# Swapping side chains on a minibinder for thiamine-phosphate synthase

The binder covers a mostly helical patch of thiamine-phosphate synthase from Anoxybacillus flavithermus. There a tyrosine and several aliphatic side chains lie among charged and polar neighbours, including a pair of aspartates. The binder is a 65-residue miniprotein that meets this surface with its second helix.

Target sequence: MMKQKLSLYFVMGSIDCTKDPLAVLDEAIKGGITMFQFREKGKGALTGIEKYRLAEKLLERCRMYNIPFIVNDDVDLALALQADGVHVGQEDEVAERVRDRIGDKYLGVSVHNLNEVKKALAACADYVGLGPIFPTVSKEDAKQACGLTMIEHIRAHEKRVPLVAIGGITEQTAKQVIEAGADGIAVISAICRAEHIYEQTKRLYEMVMRAKQKGDR

Starting binder: SLNSPEDREEAGRLLPRIQALIDQAAADGDAERHHDLRELKYLAKEDVKGGQARKAVEAMRKALQ

Folding the sequences together gives this model.
């Protein structure tokens, strides 16, 4: 279900890669990602038809392997491509309008604390993205890190919300994130900038799955 | 100019008509036309946002002929 789809959530746009984004995605899919978000924003990001063409090609790859394809922010693009869902930031009136526009497609909402989780649920979000957990530079608009204790706090009050953790998560910290109560991890540079994308992705996937199995006990 | 108030207003009037063509292509089962019209609508909206409303109007008018 949604919690399983969140296990290893790959987030990427053209400016996150030093290699061809399609080649990066191919290796990440082989490595075991369970969901993909197209996030094309920031200095140097593609616009217009170039953004559309890249998104379309990435979507085709995801569909070939049954990976849900989520578009960040750009609801018009998601509708144009018939994407699987949309992910939006903290603007709750926007989230409710987005739900109306996308119907029963997946809706993810970025959150930073328990109150924002509750507001996202009231807007009928399918999952929340909590972060940044650790300091990160992968997102130019990242807020101050909230740490593992925010995951624990939210989970203590919202036991069932599908929650993916994002921001500064690495192979060395992924286990702790899942043990704190996250259903998965979302990463950008940990995969995009890996020397060996397939191998790095596989290690992250196996670590997440092992940690989730122990938590089910 | 490429982005007169008149061009922006006309783009606003044409977008619902393009949506009607999108809906008709879906109803007809014409997958290729449905795809092309969805792409056209997206790019027209991007052109309006980017200050090229006349380009958007011209593209939409051609599709409505």
């Amino acid at each position: 279900m949604m919690k399983q789809k969140l296990s290893l959530y790959f987030v990427m746009g053209s400016i996150d890669c030093t290699k061809d984004p399609l080649a990066v995605l191919d290796e990440a899919i082989k490595g075991g990602i369970t969901m993909f978000q197209f996030r094309e924003k920031g200095k140097g990001a593609l616009t217009g038809i170039e953004k559309y063409r890249l998104a379309e090609k990435l979507l085709e790859r995801c569909r070939m392997y049954n990976i849900p394809f989520i578009v960040n922010d750009d609801v018009d693009l998601a509708l144009a491509l018939q994407a699987d869902g949309v992910h939006v930031g903290q603007e709750d009136e926007v989230a409710e309008r987005v739900r109306d526009r996308i119907g029963d497609k997946y809706l993810g909402v970025s959150v930073h604390n328990l109150n924002e989780v509750k507001k996202a649920l009231a807007a009928c979000a399918d999952y929340v993205g909590l972060g940044p957990i650790f300091p990160t530079v992968s997102k130019e608009d990242a807020k101050q890190a909230c740490g593992l204790t925010m995951i624990e706090h939210i989970r203590a009050h919202e036991k069932r919300v599908p929650l993916v953790a994002i921001g500064g998560i690495t192979e060395q910290t992924a286990k702790q994130v899942i043990e704190a109560g996250a259903d998965g991890i979302a990463v950008i540079s940990a995969i995009c900038r890996a020397e060996h994308i397939y191998e790095q992705t596989k290690r992250l996937y196996e670590m997440v799955m092992r940690a989730k199995q122990k938590g089910d006990r | 100019s490429l982005n007169s108030p008149e061009d922006r207003e006309e783009a606003g009037r044409l977008l619902p008509r393009i949506q009607a063509l999108i809906d008709q292509a879906a109803a007809d089962g014409d997958a290729e036309r449905h795809h092309d019209l969805r792409e056209l609508k997206y790019l027209a909206k991007e052109d309006v946002k980017g200050g090229q409303a006349r380009k958007a109007v011209e593209a939409m008018r051609k599709a409505l002929q």

Every structure and every change in binding described here is computed rather than measured. Each candidate is made from, and compared with, the best design so far, called the template.

## 1. Tyr42→Glu

The binder's Tyr42 nestles among the target's Tyr52, Asp74, Asp76, Leu77 and Ala80, and hydrogen-bonds to Asp74. Does Tyr42→Glu push predicted affinity up or down?

Result: Far down. The binder can no longer be placed reliably on the target. Glutamate gives up the ring and brings a negative charge toward two aspartates, and both changes probably hurt.

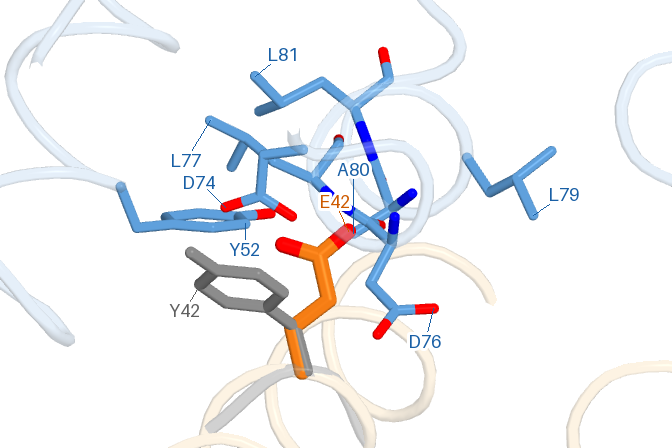
Tyr42→Glu laid onto the template's pose near target Tyr52, Asp74 and Asp76, with the old side chain gray, the new one orange and target residues blue. The close-ups each come from a single predicted structure, whose polar contacts are dashed; only those that persist from model to model count as bonds in the text.

## 2. Tyr42→Trp

Tryptophan keeps an aromatic ring beside target Tyr52 and Leu77 but lacks tyrosine's hydroxyl. Would Tyr42→Trp be a predicted gain or loss for binding?

Result: A loss. The modelled placement becomes uncertain, suggesting that this site needs tyrosine's shape or its bond to target Asp74 as well as an aromatic surface.

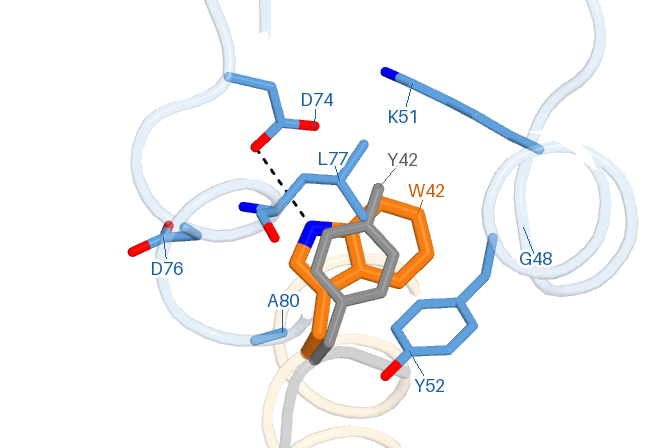
Tyr42→Trp beside target Tyr52, Asp74 and Leu77.

## 3. Tyr42→Ser

Serine retains a hydroxyl but drops the ring that rests against target Tyr52, Leu77 and Ala80. In which direction does Tyr42→Ser shift expected affinity?

Result: Downward, by a wide margin. No dependable complex emerges. Serine is probably too short to fill the site or reach target Asp74.

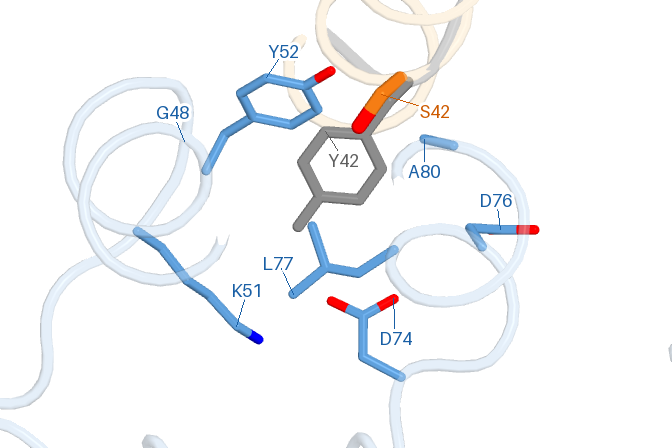
Tyr42→Ser overlaid on the template's pose, among target Tyr52, Asp74, Leu77 and Ala80.

## 4. Leu2→Asn and Met60→Leu

The binder's Leu2 lies in a loop and Met60 in its third helix, neither in lasting contact with the target. What is the net computed effect of Leu2→Asn with Met60→Leu?

Result: Essentially none, and the starting design remains the template. The new residues also form no lasting contacts, which likely explains the tie.

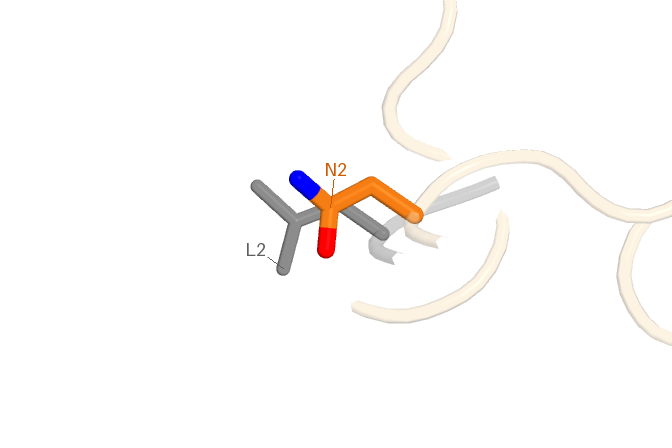
Leu2→Asn, with no target residue near enough to draw.

## 5. Glu39→Trp

The binder's Glu39 leans on target Tyr52 and forms a salt bridge with Arg53, but sits near the like charge of Glu56. Up, down or flat: predicted binding after Glu39→Trp?

Result: Sharply down. The binder's position becomes unreliable. The salt bridge is forfeited, but the likelier problem is that a large, rigid indole does not fit here.

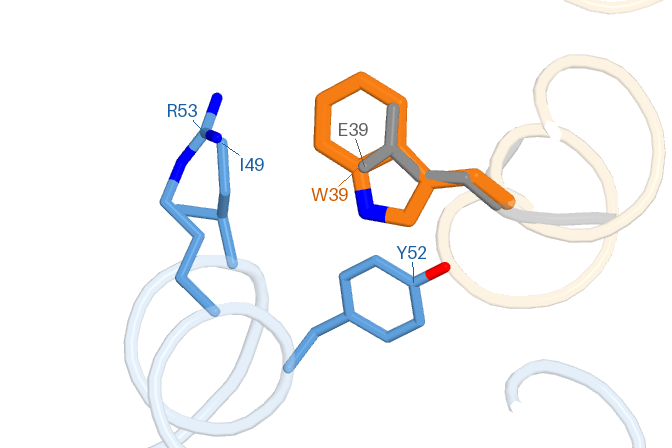
Glu39→Trp near target Ile49, Tyr52 and Arg53.

## 6. Asp7→Ser and His35→Arg

Asp7, in the binder's first helix, has no regular target partner, while His35 hydrogen-bonds to target Glu56. How does a candidate with Asp7→Ser and His35→Arg fare in the prediction?

Result: It fares better and becomes the template, carrying both swaps forward. Ser7 finds no partner, and Arg35 only grazes target Tyr52 and Glu56. A positive charge near that glutamate may help, though this candidate alone cannot separate the two swaps.

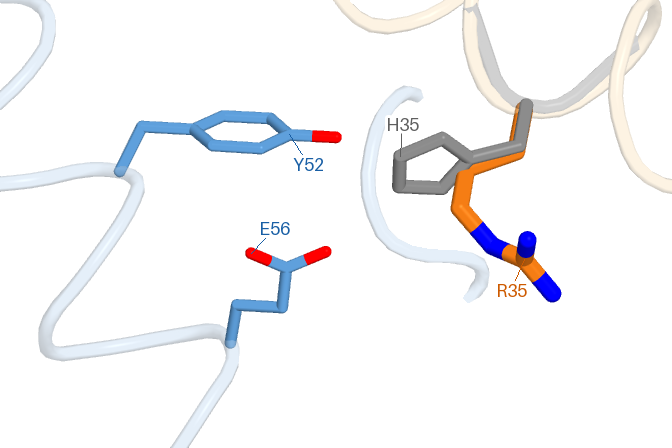
His35→Arg beside target Tyr52 and Glu56.

## 7. Arg35→Gln and Tyr42→Arg

The binder's Arg35 brushes target Tyr52 and Glu56, and its Tyr42 sits beside target Asp74 and Asp76. Do Arg35→Gln and Tyr42→Arg push modelled affinity up or down?

Result: Far down, with no trustworthy placement. Arginine's charge might suit the aspartates, yet it apparently cannot stand in for the ring. The swap at binder position 35 may share the blame.

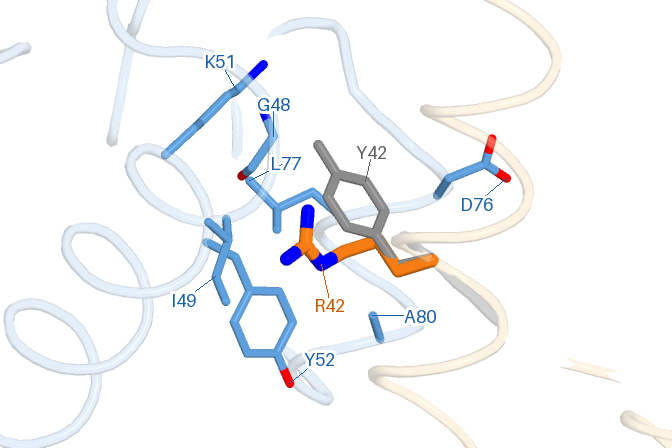
Tyr42→Arg laid onto the template's pose near target Tyr52, Asp76 and Leu77.

## 8. Tyr42→Val

Valine offers a small hydrophobic group where the binder's tyrosine meets target Tyr52, Leu77 and Ala80. Would Tyr42→Val be a gain or a loss for predicted binding?

Result: A large loss. The complex is again poorly defined. Hydrophobicity alone seems insufficient, since valine has neither the ring's reach nor a hydroxyl for target Asp74.

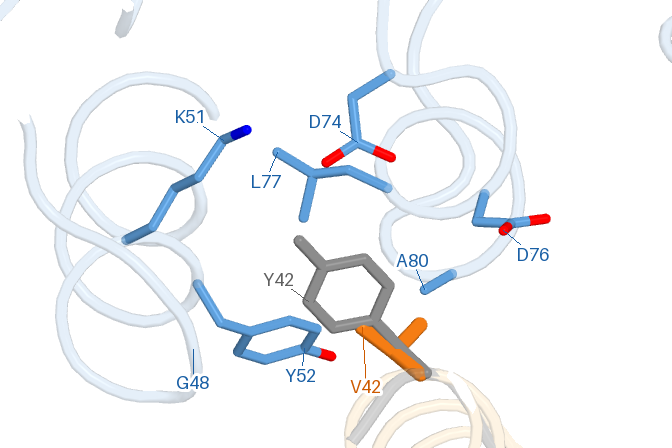
Tyr42→Val superimposed on the template's pose, with target Tyr52, Asp74, Leu77 and Ala80.

## 9. Leu43→Phe and Lys49→Gln

The binder's Leu43 lies against target Gly48 and Ile49, and its Lys49 forms a salt bridge with target Asp76. Which way do Leu43→Phe and Lys49→Gln shift expected affinity?

Result: Steeply downward. Phe43 touches target Ile49 and Tyr52 but leaves Gly48, while Gln49 scarcely reaches Asp76. The binder's Lys45 also stops pressing against target Asp76, and its Glu46 no longer sits near target Asp74. A loosened hold on Asp76 and a bulky ring that nudges the helix are both plausible causes.

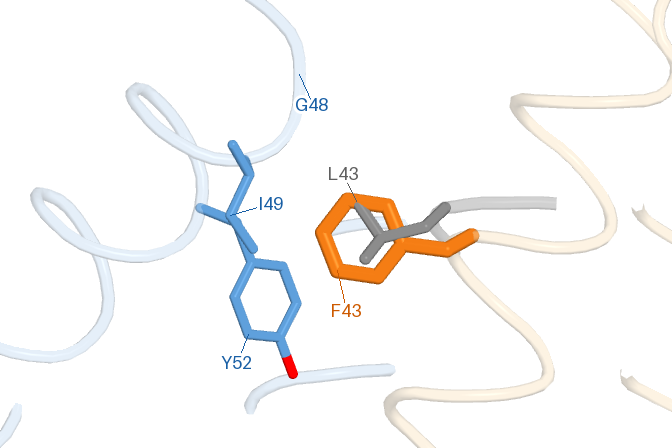
Leu43→Phe beside target Gly48, Ile49 and Tyr52.

## 10. Arg35→His

This swap restores histidine where the binder's Arg35 skims target Tyr52 and Glu56, leaving Ser7 in place. What is the net predicted effect of Arg35→His?

Result: A net loss, even though the hydrogen bond to target Glu56 returns. This isolates arginine as a contributor to the gain in candidate 6. Its charge may attract Glu56 without needing a fixed contact.

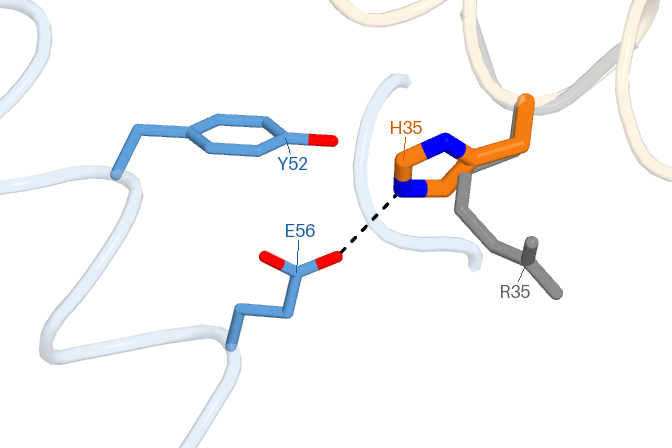
Arg35→His near target Tyr52 and Glu56.

## 11. Arg38→Trp

The binder's Arg38 lies along target Ala80 and Gln82, hydrogen-bonding to Gln82 and to the backbone of Ala80. Up, down or flat: computed binding after Arg38→Trp?

Result: Down. Trp38 settles against target Leu79 and Ala80 but makes neither hydrogen bond. The new nonpolar contact apparently does not repay their loss.

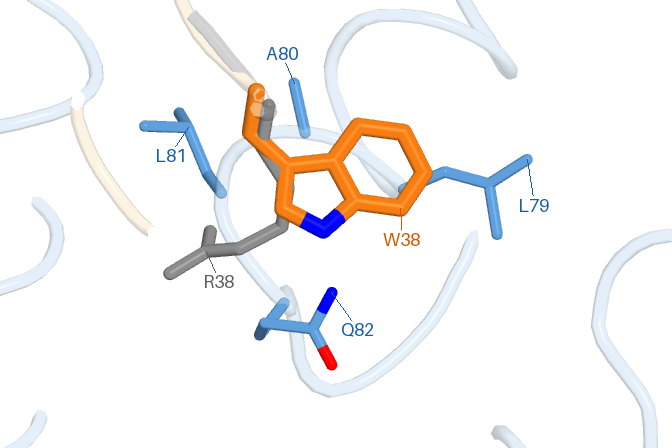
Arg38→Trp beside target Leu79, Ala80 and Gln82.

## 12. Arg38→Leu and Tyr42→Trp

The binder's Arg38 hydrogen-bonds to target Ala80 and Gln82, and its Tyr42 to target Asp74. How is a candidate with Arg38→Leu and Tyr42→Trp predicted to fare?

Result: It fares far worse and has no convincing docked position. Tryptophan at 42 is already unfavorable in candidate 2, and removing arginine's hydrogen bonds probably deepens the loss.

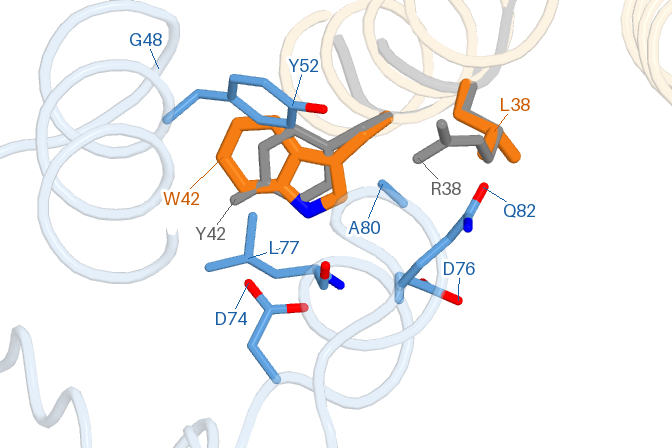
Arg38→Leu and Tyr42→Trp with target Tyr52, Asp74, Ala80 and Gln82.

## 13. Arg38→His

Histidine is polar but shorter than the arginine that reaches target Ala80 and Gln82. Does Arg38→His push predicted affinity up or down?

Result: Far down. His38 touches only target Ala80 and makes no hydrogen bonds to the target, probably for lack of reach. A new salt bridge between binder Arg35 and target Glu56 does not make up the difference.

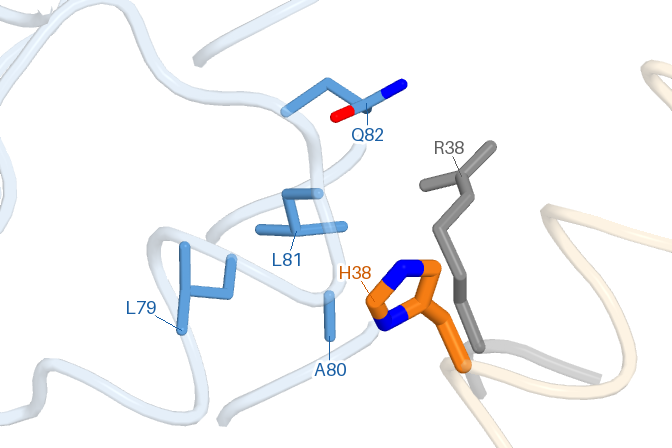
Arg38→His near target Ala80 and Gln82.

## 14. Tyr42→Lys and Lys45→His

The binder's Tyr42 contacts target Tyr52 and both aspartates. Its Lys45 lies against target Asp76 in a salt bridge, near the like charge of Arg101. Would Tyr42→Lys with Lys45→His be a modelled gain or loss?

Result: A large loss, with no reliable binding arrangement. Losing the tyrosine could account for it alone, so the effect of His45 is unknown.

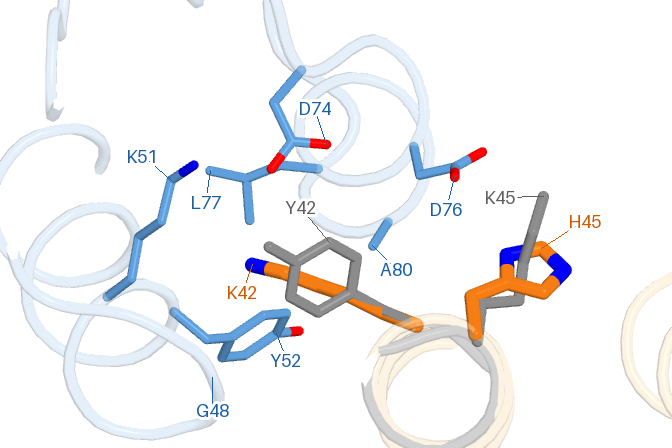
Tyr42→Lys and Lys45→His laid onto the template's pose near target Tyr52, Asp74 and Asp76.

## 15. Arg38→Glu

This swap reverses the charge of the binder residue that bonds to target Gln82 and the Ala80 backbone. In which direction does Arg38→Glu shift expected affinity?

Result: Downward. Glu38 keeps only a contact with target Ala80. A carboxylate cannot donate a hydrogen bond to a backbone carbonyl, which likely matters here. The contacts do not explain why histidine costs more.

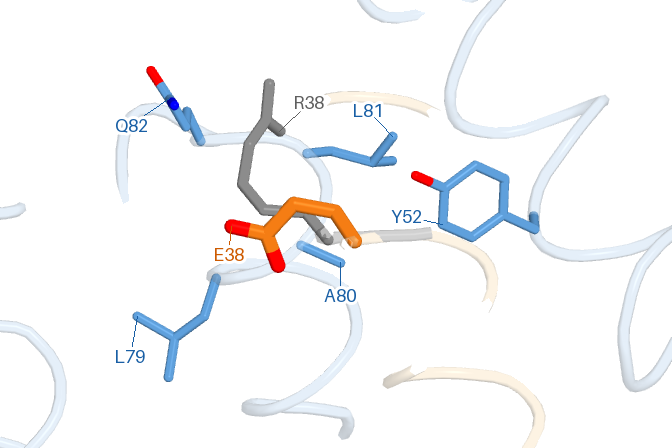
Arg38→Glu with target Tyr52, Ala80 and Gln82.

## 16. Glu39→Ile

In the template, Glu39 still touches target Tyr52 and pairs with Arg53. What is the net effect of Glu39→Ile on computed binding?

Result: A net gain, and this candidate becomes the template. Ile39 gives up the salt bridge but stays against target Tyr52, while binder Arg35 gains a salt bridge with target Glu56. A medium-sized hydrophobic group probably suits the tyrosine ring, and removing a negative charge may free Arg35 to engage the target.

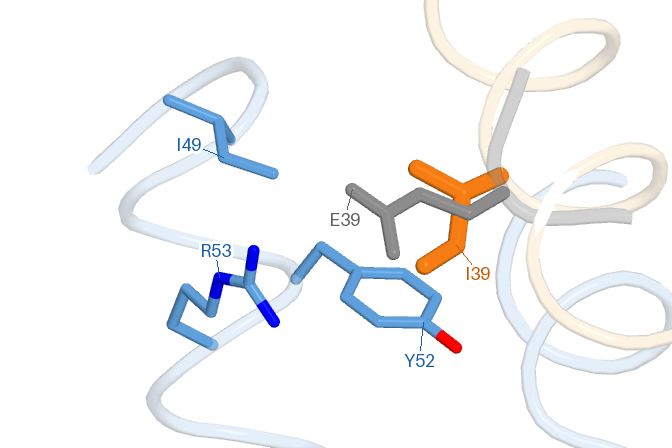
Glu39→Ile beside target Ile49, Tyr52 and Arg53.

## 17. Leu43→Ile

The binder's Leu43 covers target Gly48 and Ile49, and isoleucine is the same size with different branching. Up, down or flat: predicted binding after Leu43→Ile?

Result: About flat, so the template keeps leucine. Ile43 meets the same target residues, suggesting that either shape fits.

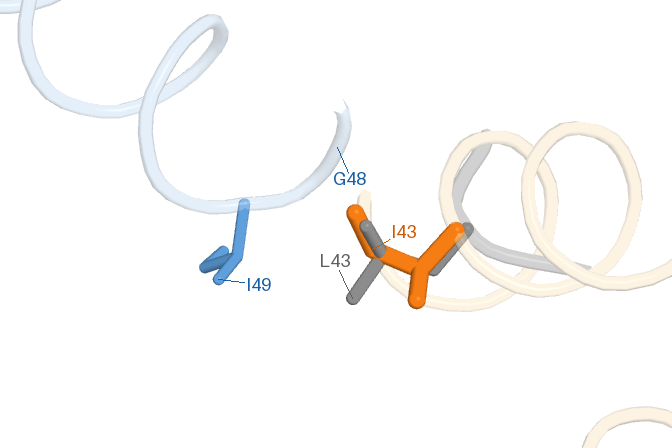
Leu43→Ile against target Gly48 and Ile49.

## 18. Ile39→Met

The binder's Ile39 rests on target Tyr52, and methionine is longer and unbranched. How does Ile39→Met fare in the prediction?

Result: It fares better and is kept. Met39 also lies against target Tyr52, and binder Tyr42 regains close contact with target Asp74. Methionine's flexible, sulfur-containing chain may adapt better to the ring and let the helix settle.

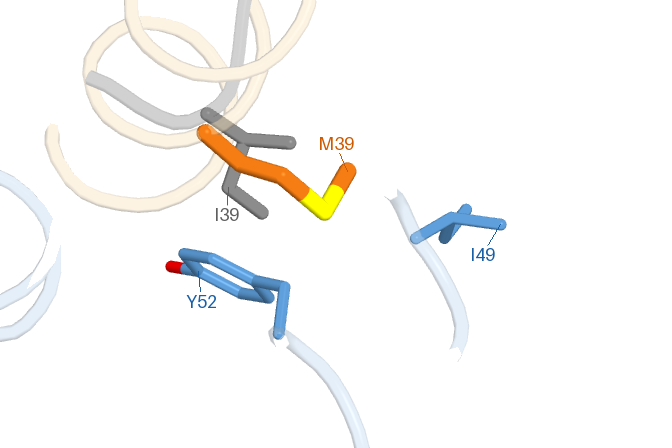
Ile39→Met beside target Ile49 and Tyr52.

## The final design

Candidate 18 is the best overall. It carries Asp7→Ser, His35→Arg and Glu39→Met, has a confidently modelled interface, and is predicted to bind far better than the starting design.

Final binder: SLNSPESREEAGRLLPRIQALIDQAAADGDAERHRDLRMLKYLAKEDVKGGQARKAVEAMRKALQ

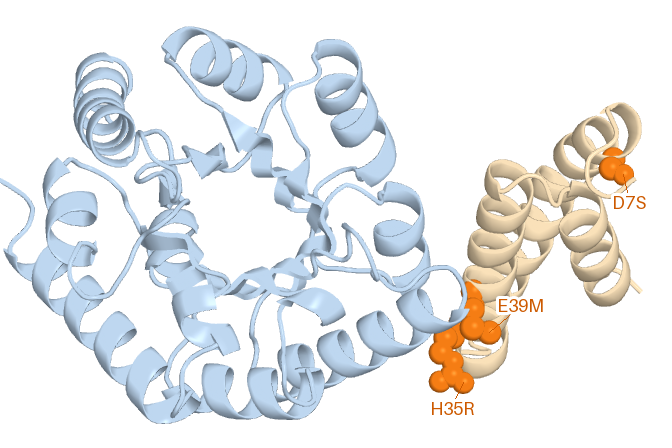
The whole final complex, with the target pale blue, the binder pale orange and the side chains that differ from the start as orange spheres.

## What does this target want from a binder?

The predictions favor a helix anchored by Tyr42 and Arg38. The tyrosine supplies a ring for target Tyr52, Leu77 and Ala80 together with a hydrogen bond to Asp74. The arginine supplies long-reaching hydrogen-bond donors for target Gln82 and the Ala80 backbone. Every replacement tried at either position lowers predicted binding.

Around these anchors, the predictions favor a medium-sized hydrophobic residue at binder position 39, with methionine ahead of isoleucine, and accept leucine or isoleucine at 43. They prefer arginine to histidine at 35, although it holds no steady contact in the final complex. Binder Lys45 and Lys49 form salt bridges with target Asp76 and look worth keeping, but neither is tested alone.

The changes to avoid, by these predictions, are replacing Tyr42, even with tryptophan, giving up the hydrogen bonds of Arg38, putting tryptophan at 39, and combining Phe43 with Gln49.